The starting design was a 91-residue minibinder that laid its second and third helices against a bacterial DUF4304 domain-containing protein. Binding effects described here, like the structures behind them, were computed and are not experimental findings.

Target: MLERVFQELRAIGMEPRIVDFPGFSISGQAIVLDIDVKHGRFKDKTVTLALSFQEDAYPEYPPHFVHFKSSISTPIATRHSTHDFEGENWSAYSLPPSDFWDGLKSSEKNMRTYYQRHLLRVLARL

Starting design: METLAEQLRKLIAAKGPGSITYREGENSLEAVKKRDLVYVYAELDGEFFEVMYLLREARDFASYARAIEEKGRSLRVILRSVAFLHRLQNN

This is the structural model for those sequences.
């Protein structure tokens, strides 16, 4: 599952990392990304985020949590929980685009669509 | 018989309160809707877990349940998600 996500992110020009992320994924792993933000409060800045998944879910179900460093406060969603990772505190947000995702064709259920149609909007509204 | 995901979506979409119970062998899920909240009670291999969802979170959970059911996986996989969230919310 995470290898598919990793390869799809690489195919769209990103440099994902698979990391150990105990406590926020049943698998204990997540995908970390650095994204240059194009709109909103963080325009022209790089935001580091992590994506974690429900068990046996992708691609039929999208990333379940989006995690930001806790120094980023956002009104877009209620913070679900916090955890320590790589010497910093991180905040988890339950932000699956389930209604949008459920309407996609199987060929569209991929990380390109997730990034273009959902994650960019999340980042713009931080 | 309706799938768990179908029952959850109907419970969530209804105007008033309600509940469902879904069982597979010794494992079960009960969902109780009150106002803008859905309480999910899971029995997984003899252990009990509960999660309180906002309605939008309950809809997301129903979408997850549908995805697992479409893969032909058992209720156990869905209940592990409830157990995981229970542990996060209570620690």
């Amino acid at each position: 599952m995470l290898e598919r996500v990793f390869q799809e992110l690489r195919a769209i020009g990103m440099e994902p990392r698979i990391v150990d992320f105990p406590g926020f994924s049943i698998s204990g792993q997540a995908i970390v990304l650095d994204i240059d933000v194009k709109h909103g409060r963080f325009k022209d800045k790089t935001v580091t985020l992590a994506l974690s998944f429900q068990e046996d879910a992708y691609p039929e179900y999208p990333p379940h949590f989006v995690h930001f460093k806790s120094s980023i406060s956002t009104p877009i969603a209620t913070r679900h929980s916090t955890h320590d990772f790589e010497g910093e505190n991180w905040s988890a947000y339950s932000l699956p685009p389930s209604d949008f995702w459920d309407g996609l064709k199987s060929s569209e259920k991929n990380m390109r669509t997730y990034y273009q149609r959902h994650l960019l909007r999340v980042l713009a509204r931080l | 018989m309706e799938t768990l995901a179908e029952q959850l979506r109907k419970l969530i979409a209804a105007k008033g309160p309600g509940s469902i119970t879904y069982r597979e062998g010794e494992n079960s899920l009960e969902a109780v809707k009150k106002r803008d909240l859905v309480y999910v009670y899971a029995e997984l291999d003899g252990e009990f877990f509960e999660v309180m969802y906002l309605l939008r979170e309950a809809r997301d959970f129903a979408s997850y349940a549908r995805a697992i059911e479409e893969k032909g996986r058992s209720l156990r996989v869905i209940l592990r998600s409830v157990a995981f969230l229970h542990r996060l919310q209570n620690n």

Helix 2 and the loop after it faced a largely acidic surface, including the target's D56, E60, D99 and D102, with target Y61 in between. Helix 3 ran past target E55 toward the G23–I26 loop and the strand residues H64, F65 and H80. All replacements were made in the binder, each variant starting from the running best.

The first variant was R59->A/D60->L/V77->Y. R59 had formed a salt bridge with target D99, D60 had touched target Y61, P96 and S98, and V77 had rested against target E55. Set against the running best, it was predicted to be a far weaker binder. No reliable pose emerged, perhaps because polar contacts were lost.

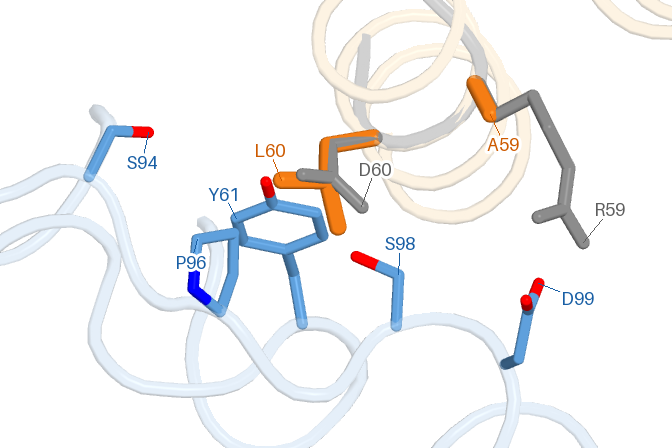
D60->L and R59->A overlaid on the earlier pose near target Y61, P96, S98 and D99, with old side chains gray, new ones orange and target residues blue. Here and below, any dashes link polar atoms that lie close in one sampled model; the discussion ignores those that don't recur across predictions.

R73->G/R80->E replaced arginines paired with target D56 and E55, respectively. According to the structural model, it greatly decreased binding. The placement became uncertain, plausibly because the salt bridges were gone and an acid now faced an acid.

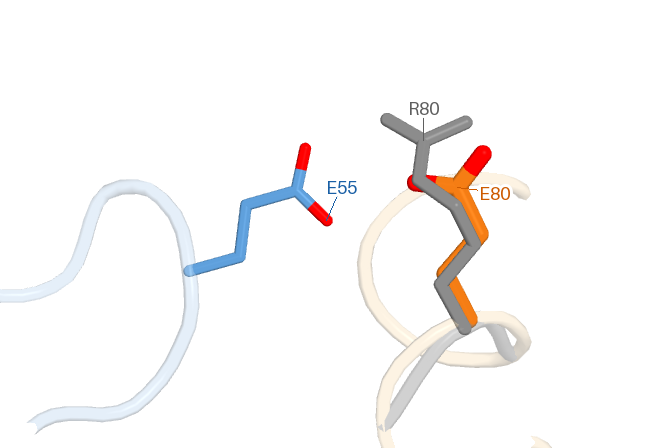
R80->E overlaid on the earlier pose beside target E55.

In R56->Y/S63->E, R56 had no lasting contact, while S63 had touched target Y61 and hydrogen-bonded to target D102. Predicted binding went sharply down, with no dependable pose. Glutamate may have been repelled by target D102.

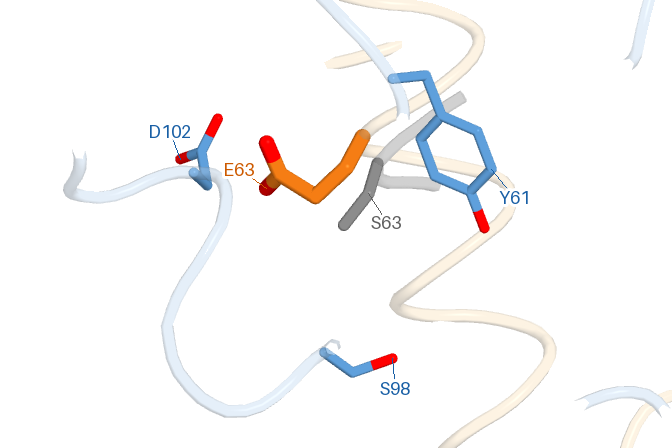
S63->E with target Y61, S98 and D102.

E70->R/F84->Y changed a glutamate with no steady partner and a phenylalanine lying against the target's G23–I26 loop. It was a predicted gain for binding and became the running best. Y84 hydrogen-bonded to the backbone of target F24 and S25, and binder R56 to that of target S94. These bonds may have outweighed R70's closeness to the like-charged target K109.

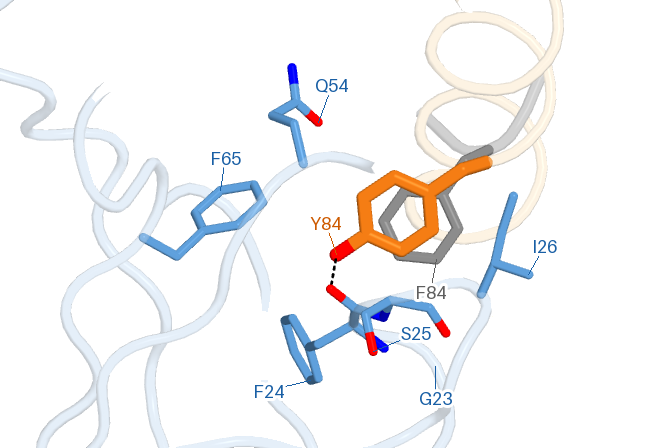
F84->Y with target G23, F24, S25 and I26.

Y64->R replaced a ring that sat against target Q54, A57 and Y61 and hydrogen-bonded to the backbone of target E55. Our model suggested that it severely hindered recognition of the target. No convincing pose remained. Even amid acidic residues, a flexible cation apparently could not substitute for tyrosine's fit.

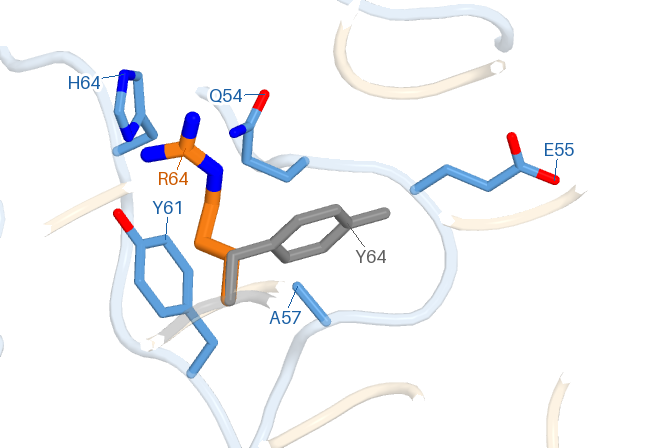
Y64->R overlaid on the earlier pose near target Q54, E55, A57 and Y61.

R59->H/R80->L altered the salt-bridge partners of target D99 and E55. For this variant, the modelled interface bound far worse. H59 managed a hydrogen bond to target D99 and L80 kept contact with target I26, but the salt bridges vanished, as did binder Y84's bonds to the target backbone. Charge pairing probably mattered here.

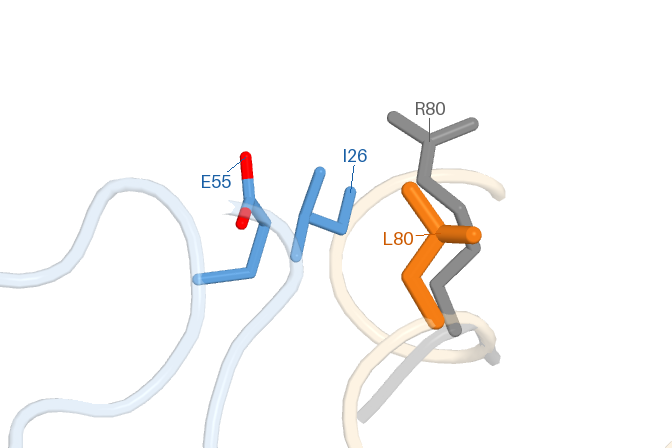
R80->L with target I26 and E55.

D60->L/A67->E/V77->L changed residues touching target P96 and S98, E60, and E55, respectively. It was predicted to bind much more weakly than the running best and could not be placed reliably. Leucine could not keep D60's hydrogen bond to target S98, and E67 probably repelled target E60.

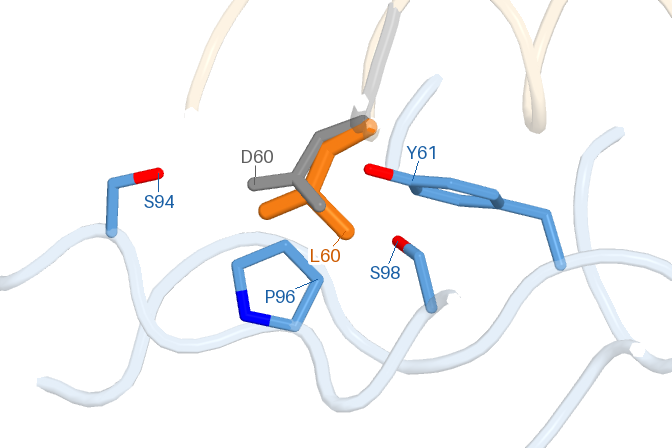
D60->L overlaid on the earlier pose near target Y61, P96 and S98.

Next came S63->N/A67->V/Y84->H. S63 had contacted target Y61 and D102, A67 target E60, and Y84 the target's G23–S25 stretch. According to the model, binding increased, and all three replacements were carried forward. N63 hydrogen-bonded to target S98 and D99, V67 reached target Y61 as well as E60, and H84 kept a bond to the target F24 backbone while touching I26. Binder R70 now paired with target D102, clear of K109. Any of these could have contributed.

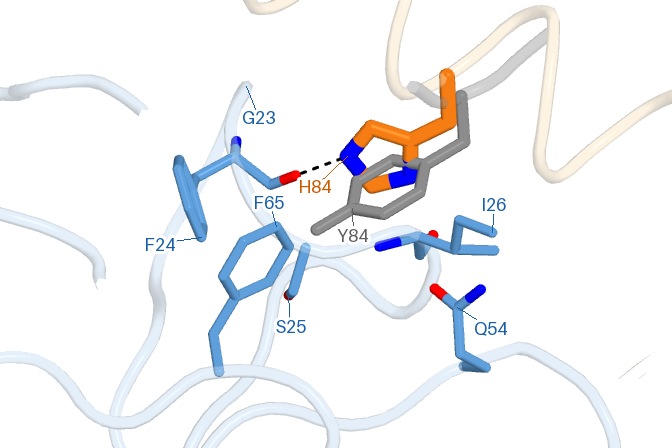
Y84->H with target G23, F24, S25 and I26.

R70->M/R73->H replaced the arginines paired with target D102 and D56. Computed binding went down. M70 had no steady partner and H73 only grazed target D56. Binder K71 also lost its salt bridge to target D56, and H84 its bond to target F24. Less charge pairing was a likely cause.

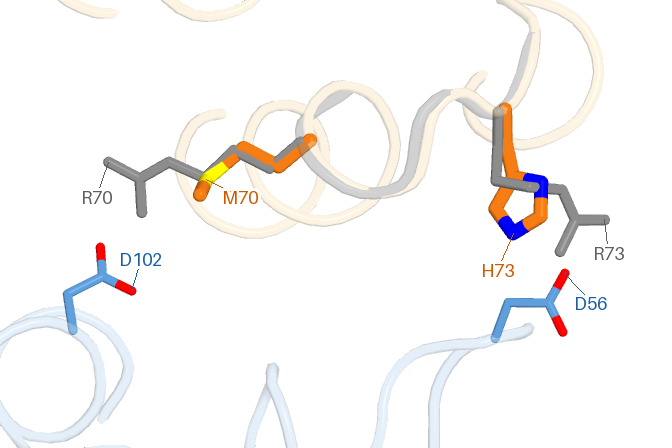
R73->H and R70->M with target D56 and D102.

In D60->Y/Y64->H/Q89->T, the first two residues had flanked target Y61, and Q89 had hydrogen-bonded to target H80. This was a large predicted loss for binding, leaving no trustworthy pose. A bulky ring at 60 and a smaller one at 64 may have spoiled the fit.

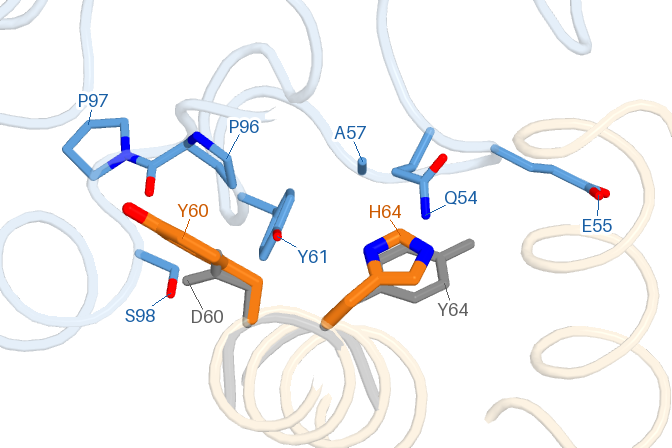
Y64->H and D60->Y overlaid on the earlier pose near target Q54, Y61, P96 and S98.

R66->Y/L88->Y changed an arginine paired with target D102 and a leucine nestled against target F24 and H80. The model suggested that recognition suffered greatly, and the pose was unresolved. Lost charge or crowding could each have been responsible.

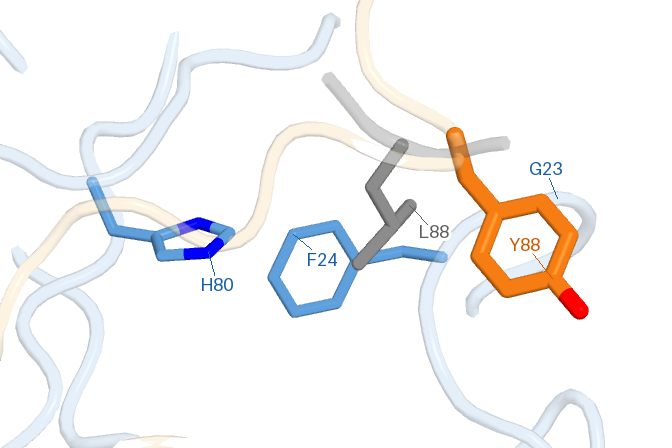
L88->Y overlaid on the earlier pose near target G23, F24 and H80.

H84->Q/L85->E replaced the histidine on the target's F24–I26 stretch and a leucine touching target F65. The modelled interface bound about the same, so the running best stayed. Q84 touched target S25 and I26 but lost the F24 bond, while E85 hydrogen-bonded to target H64 and H80. The gains and losses may have cancelled.

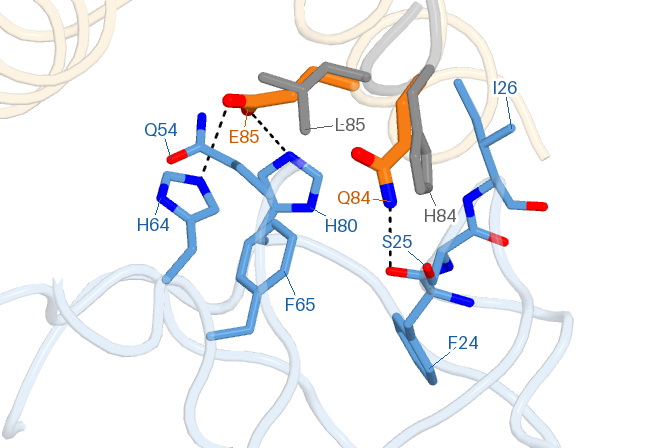
H84->Q and L85->E with target F24, S25, I26, H64, F65 and H80.

D60->T/V67->F/L85->F changed residues lying against target P96 and S98, E60 and Y61, and F65, respectively. Against the running best, it was a far weaker predicted binder, without a settled pose. The rings may have been too large, or aspartate's contacts hard to replace.

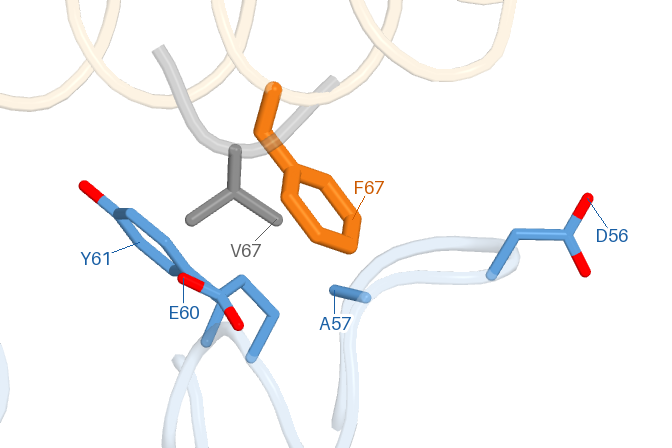
V67->F with target D56, A57, E60 and Y61.

In K71->Q/S81->Y/Q89->N, K71 had bridged target D56 and E60, while S81 and Q89 had hydrogen-bonded to target Q54 and H80. According to the model, binding decreased steeply. No reliable pose was found, possibly owing to the lost charge or the bulk at 81.

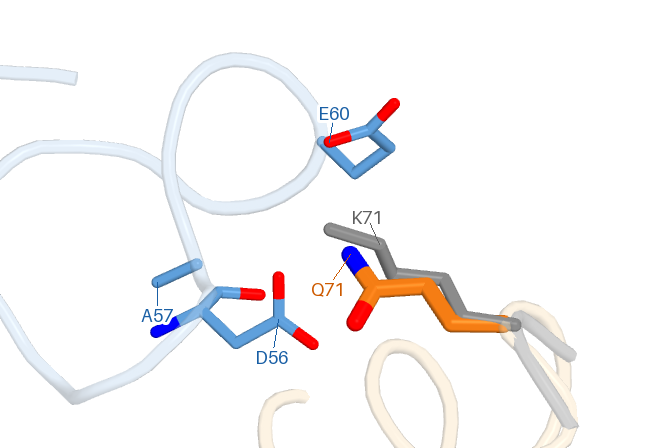
K71->Q overlaid on the earlier pose near target D56, A57 and E60.

K71->N/R80->Y/L85->R replaced the same lysine, the arginine paired with target E55 and the leucine on target F65. Predicted binding went far down, and the placement was uncertain. A new positive charge at 85 apparently could not make up for those removed opposite the acids.

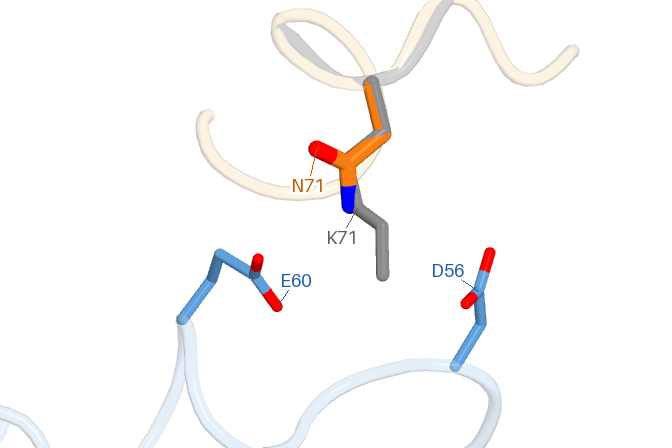
K71->N overlaid on the earlier pose near target D56 and E60.

D60->N/I68->R changed the aspartate bonded to target Y61 and S98 and an isoleucine resting on target D56. It was a heavy computed loss for binding, with no credible pose. Asparagine resembles aspartate and arginine could in principle pair with target D56, so the cause was unclear.

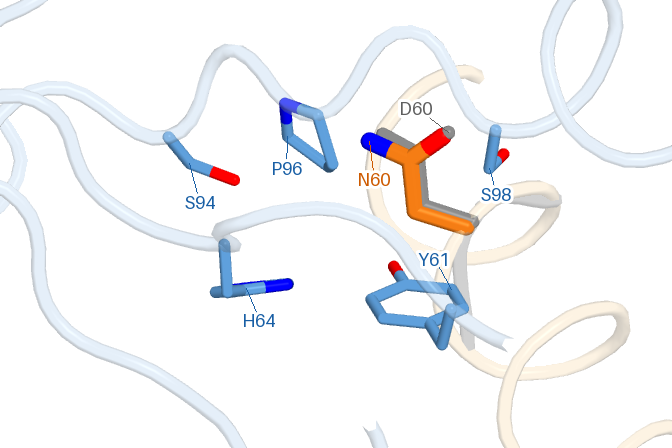
D60->N overlaid on the earlier pose near target Y61, P96 and S98.

E50->R reversed a charge on the binder's fourth strand, where glutamate had no steady target contact. Our model suggested that it enhanced recognition, and it joined the running best. R50 made no lasting contact either, so contacts did not explain the gain. A more positive binder might suit this acidic site from a distance.

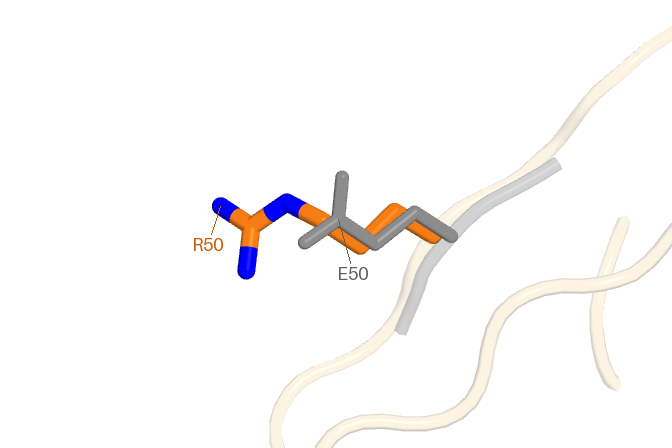
E50->R, with no target residue close enough to be drawn.

In Y64->F/R73->E/L85->M, Y64 had hydrogen-bonded to the target E55 backbone, R73 had paired with target D56, and L85 had touched target F65. The interface was predicted to bind much worse and had no dependable pose. Removing the hydroxyl and setting an acid opposite target D56 were both plausible causes.

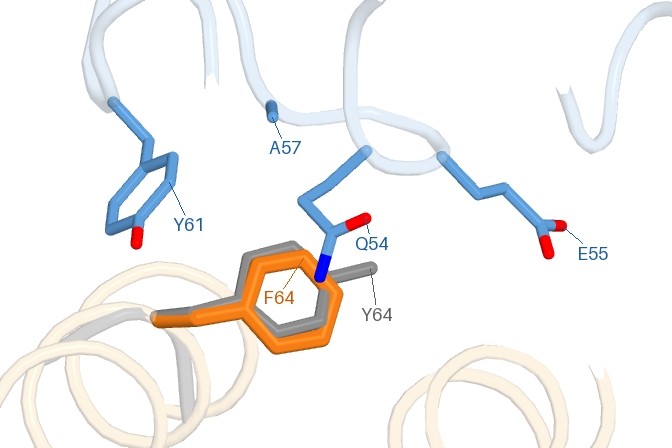
Y64->F overlaid on the earlier pose near target Q54, E55, A57 and Y61.

E57->N/V67->A changed a glutamate that just brushed target S94 and the valine against target E60 and Y61. Set against the running best, it was a weaker predicted binder. N57 still only brushed the target, and A67 lost contact with target Y61. Binder H84 gained a bond to the target G23 backbone, but R70 again approached target K109. Reduced packing and that repulsion may have tipped the balance.

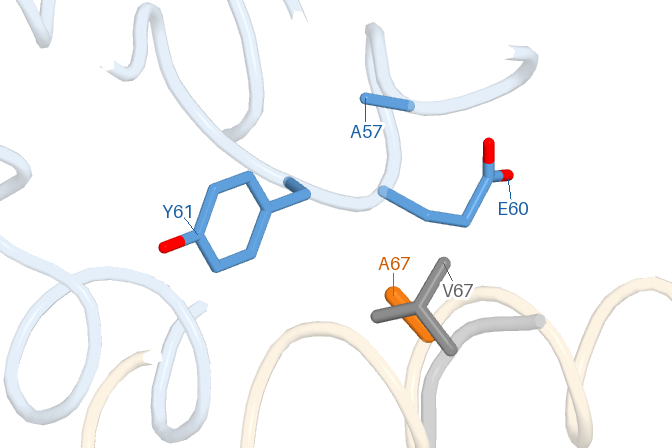
V67->A with target A57, E60 and Y61.

The best design overall carried E50->R/S63->N/A67->V/E70->R/F84->H. It was predicted to bind far better than the start, with a confidently modelled interface.

Final design: METLAEQLRKLIAAKGPGSITYREGENSLEAVKKRDLVYVYAELDGEFFRVMYLLREARDFANYARVIERKGRSLRVILRSVAHLHRLQNN

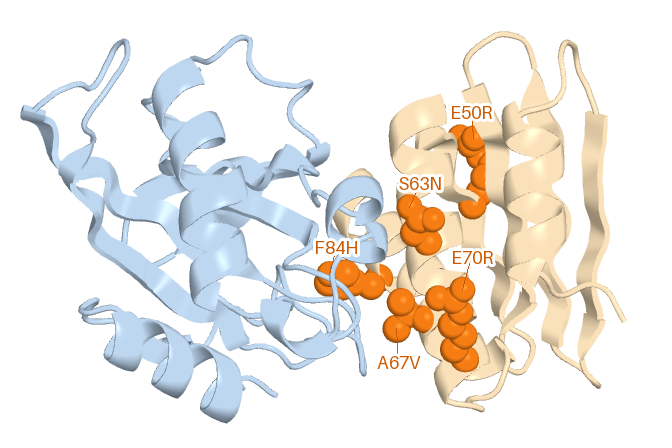
The final complex, with the target pale blue, the binder pale orange and side chains that differ from the start as orange spheres.

The predictions favored positive side chains facing the target's acids: binder R59 at target D99, R66 and R70 at D102, K71 at D56 and E60, R73 at D56, and R80 at E55. Arginine was also preferred to glutamate at binder position 50, outside the interface.

Around target Y61 and S98, they favored a close fit from binder D60, N63, Y64 and V67. Every variant that replaced D60 or Y64 fared far worse, though only Y64->R was tested alone. On helix 3, the preferred designs had a ring able to hydrogen-bond to the target backbone at binder position 84, S81 against target Q54, and L88 and Q89 against target H80. Leucine at 85 met target F65, although glutamate was tolerated there alongside Q84.

The predictions argued against removing the salt bridges, placing acids at binder positions 63, 67, 73 or 80, and adding large rings at 60, 67, 81 or 88. Those warnings came from combined replacements, so they say more about the pattern than about any single position.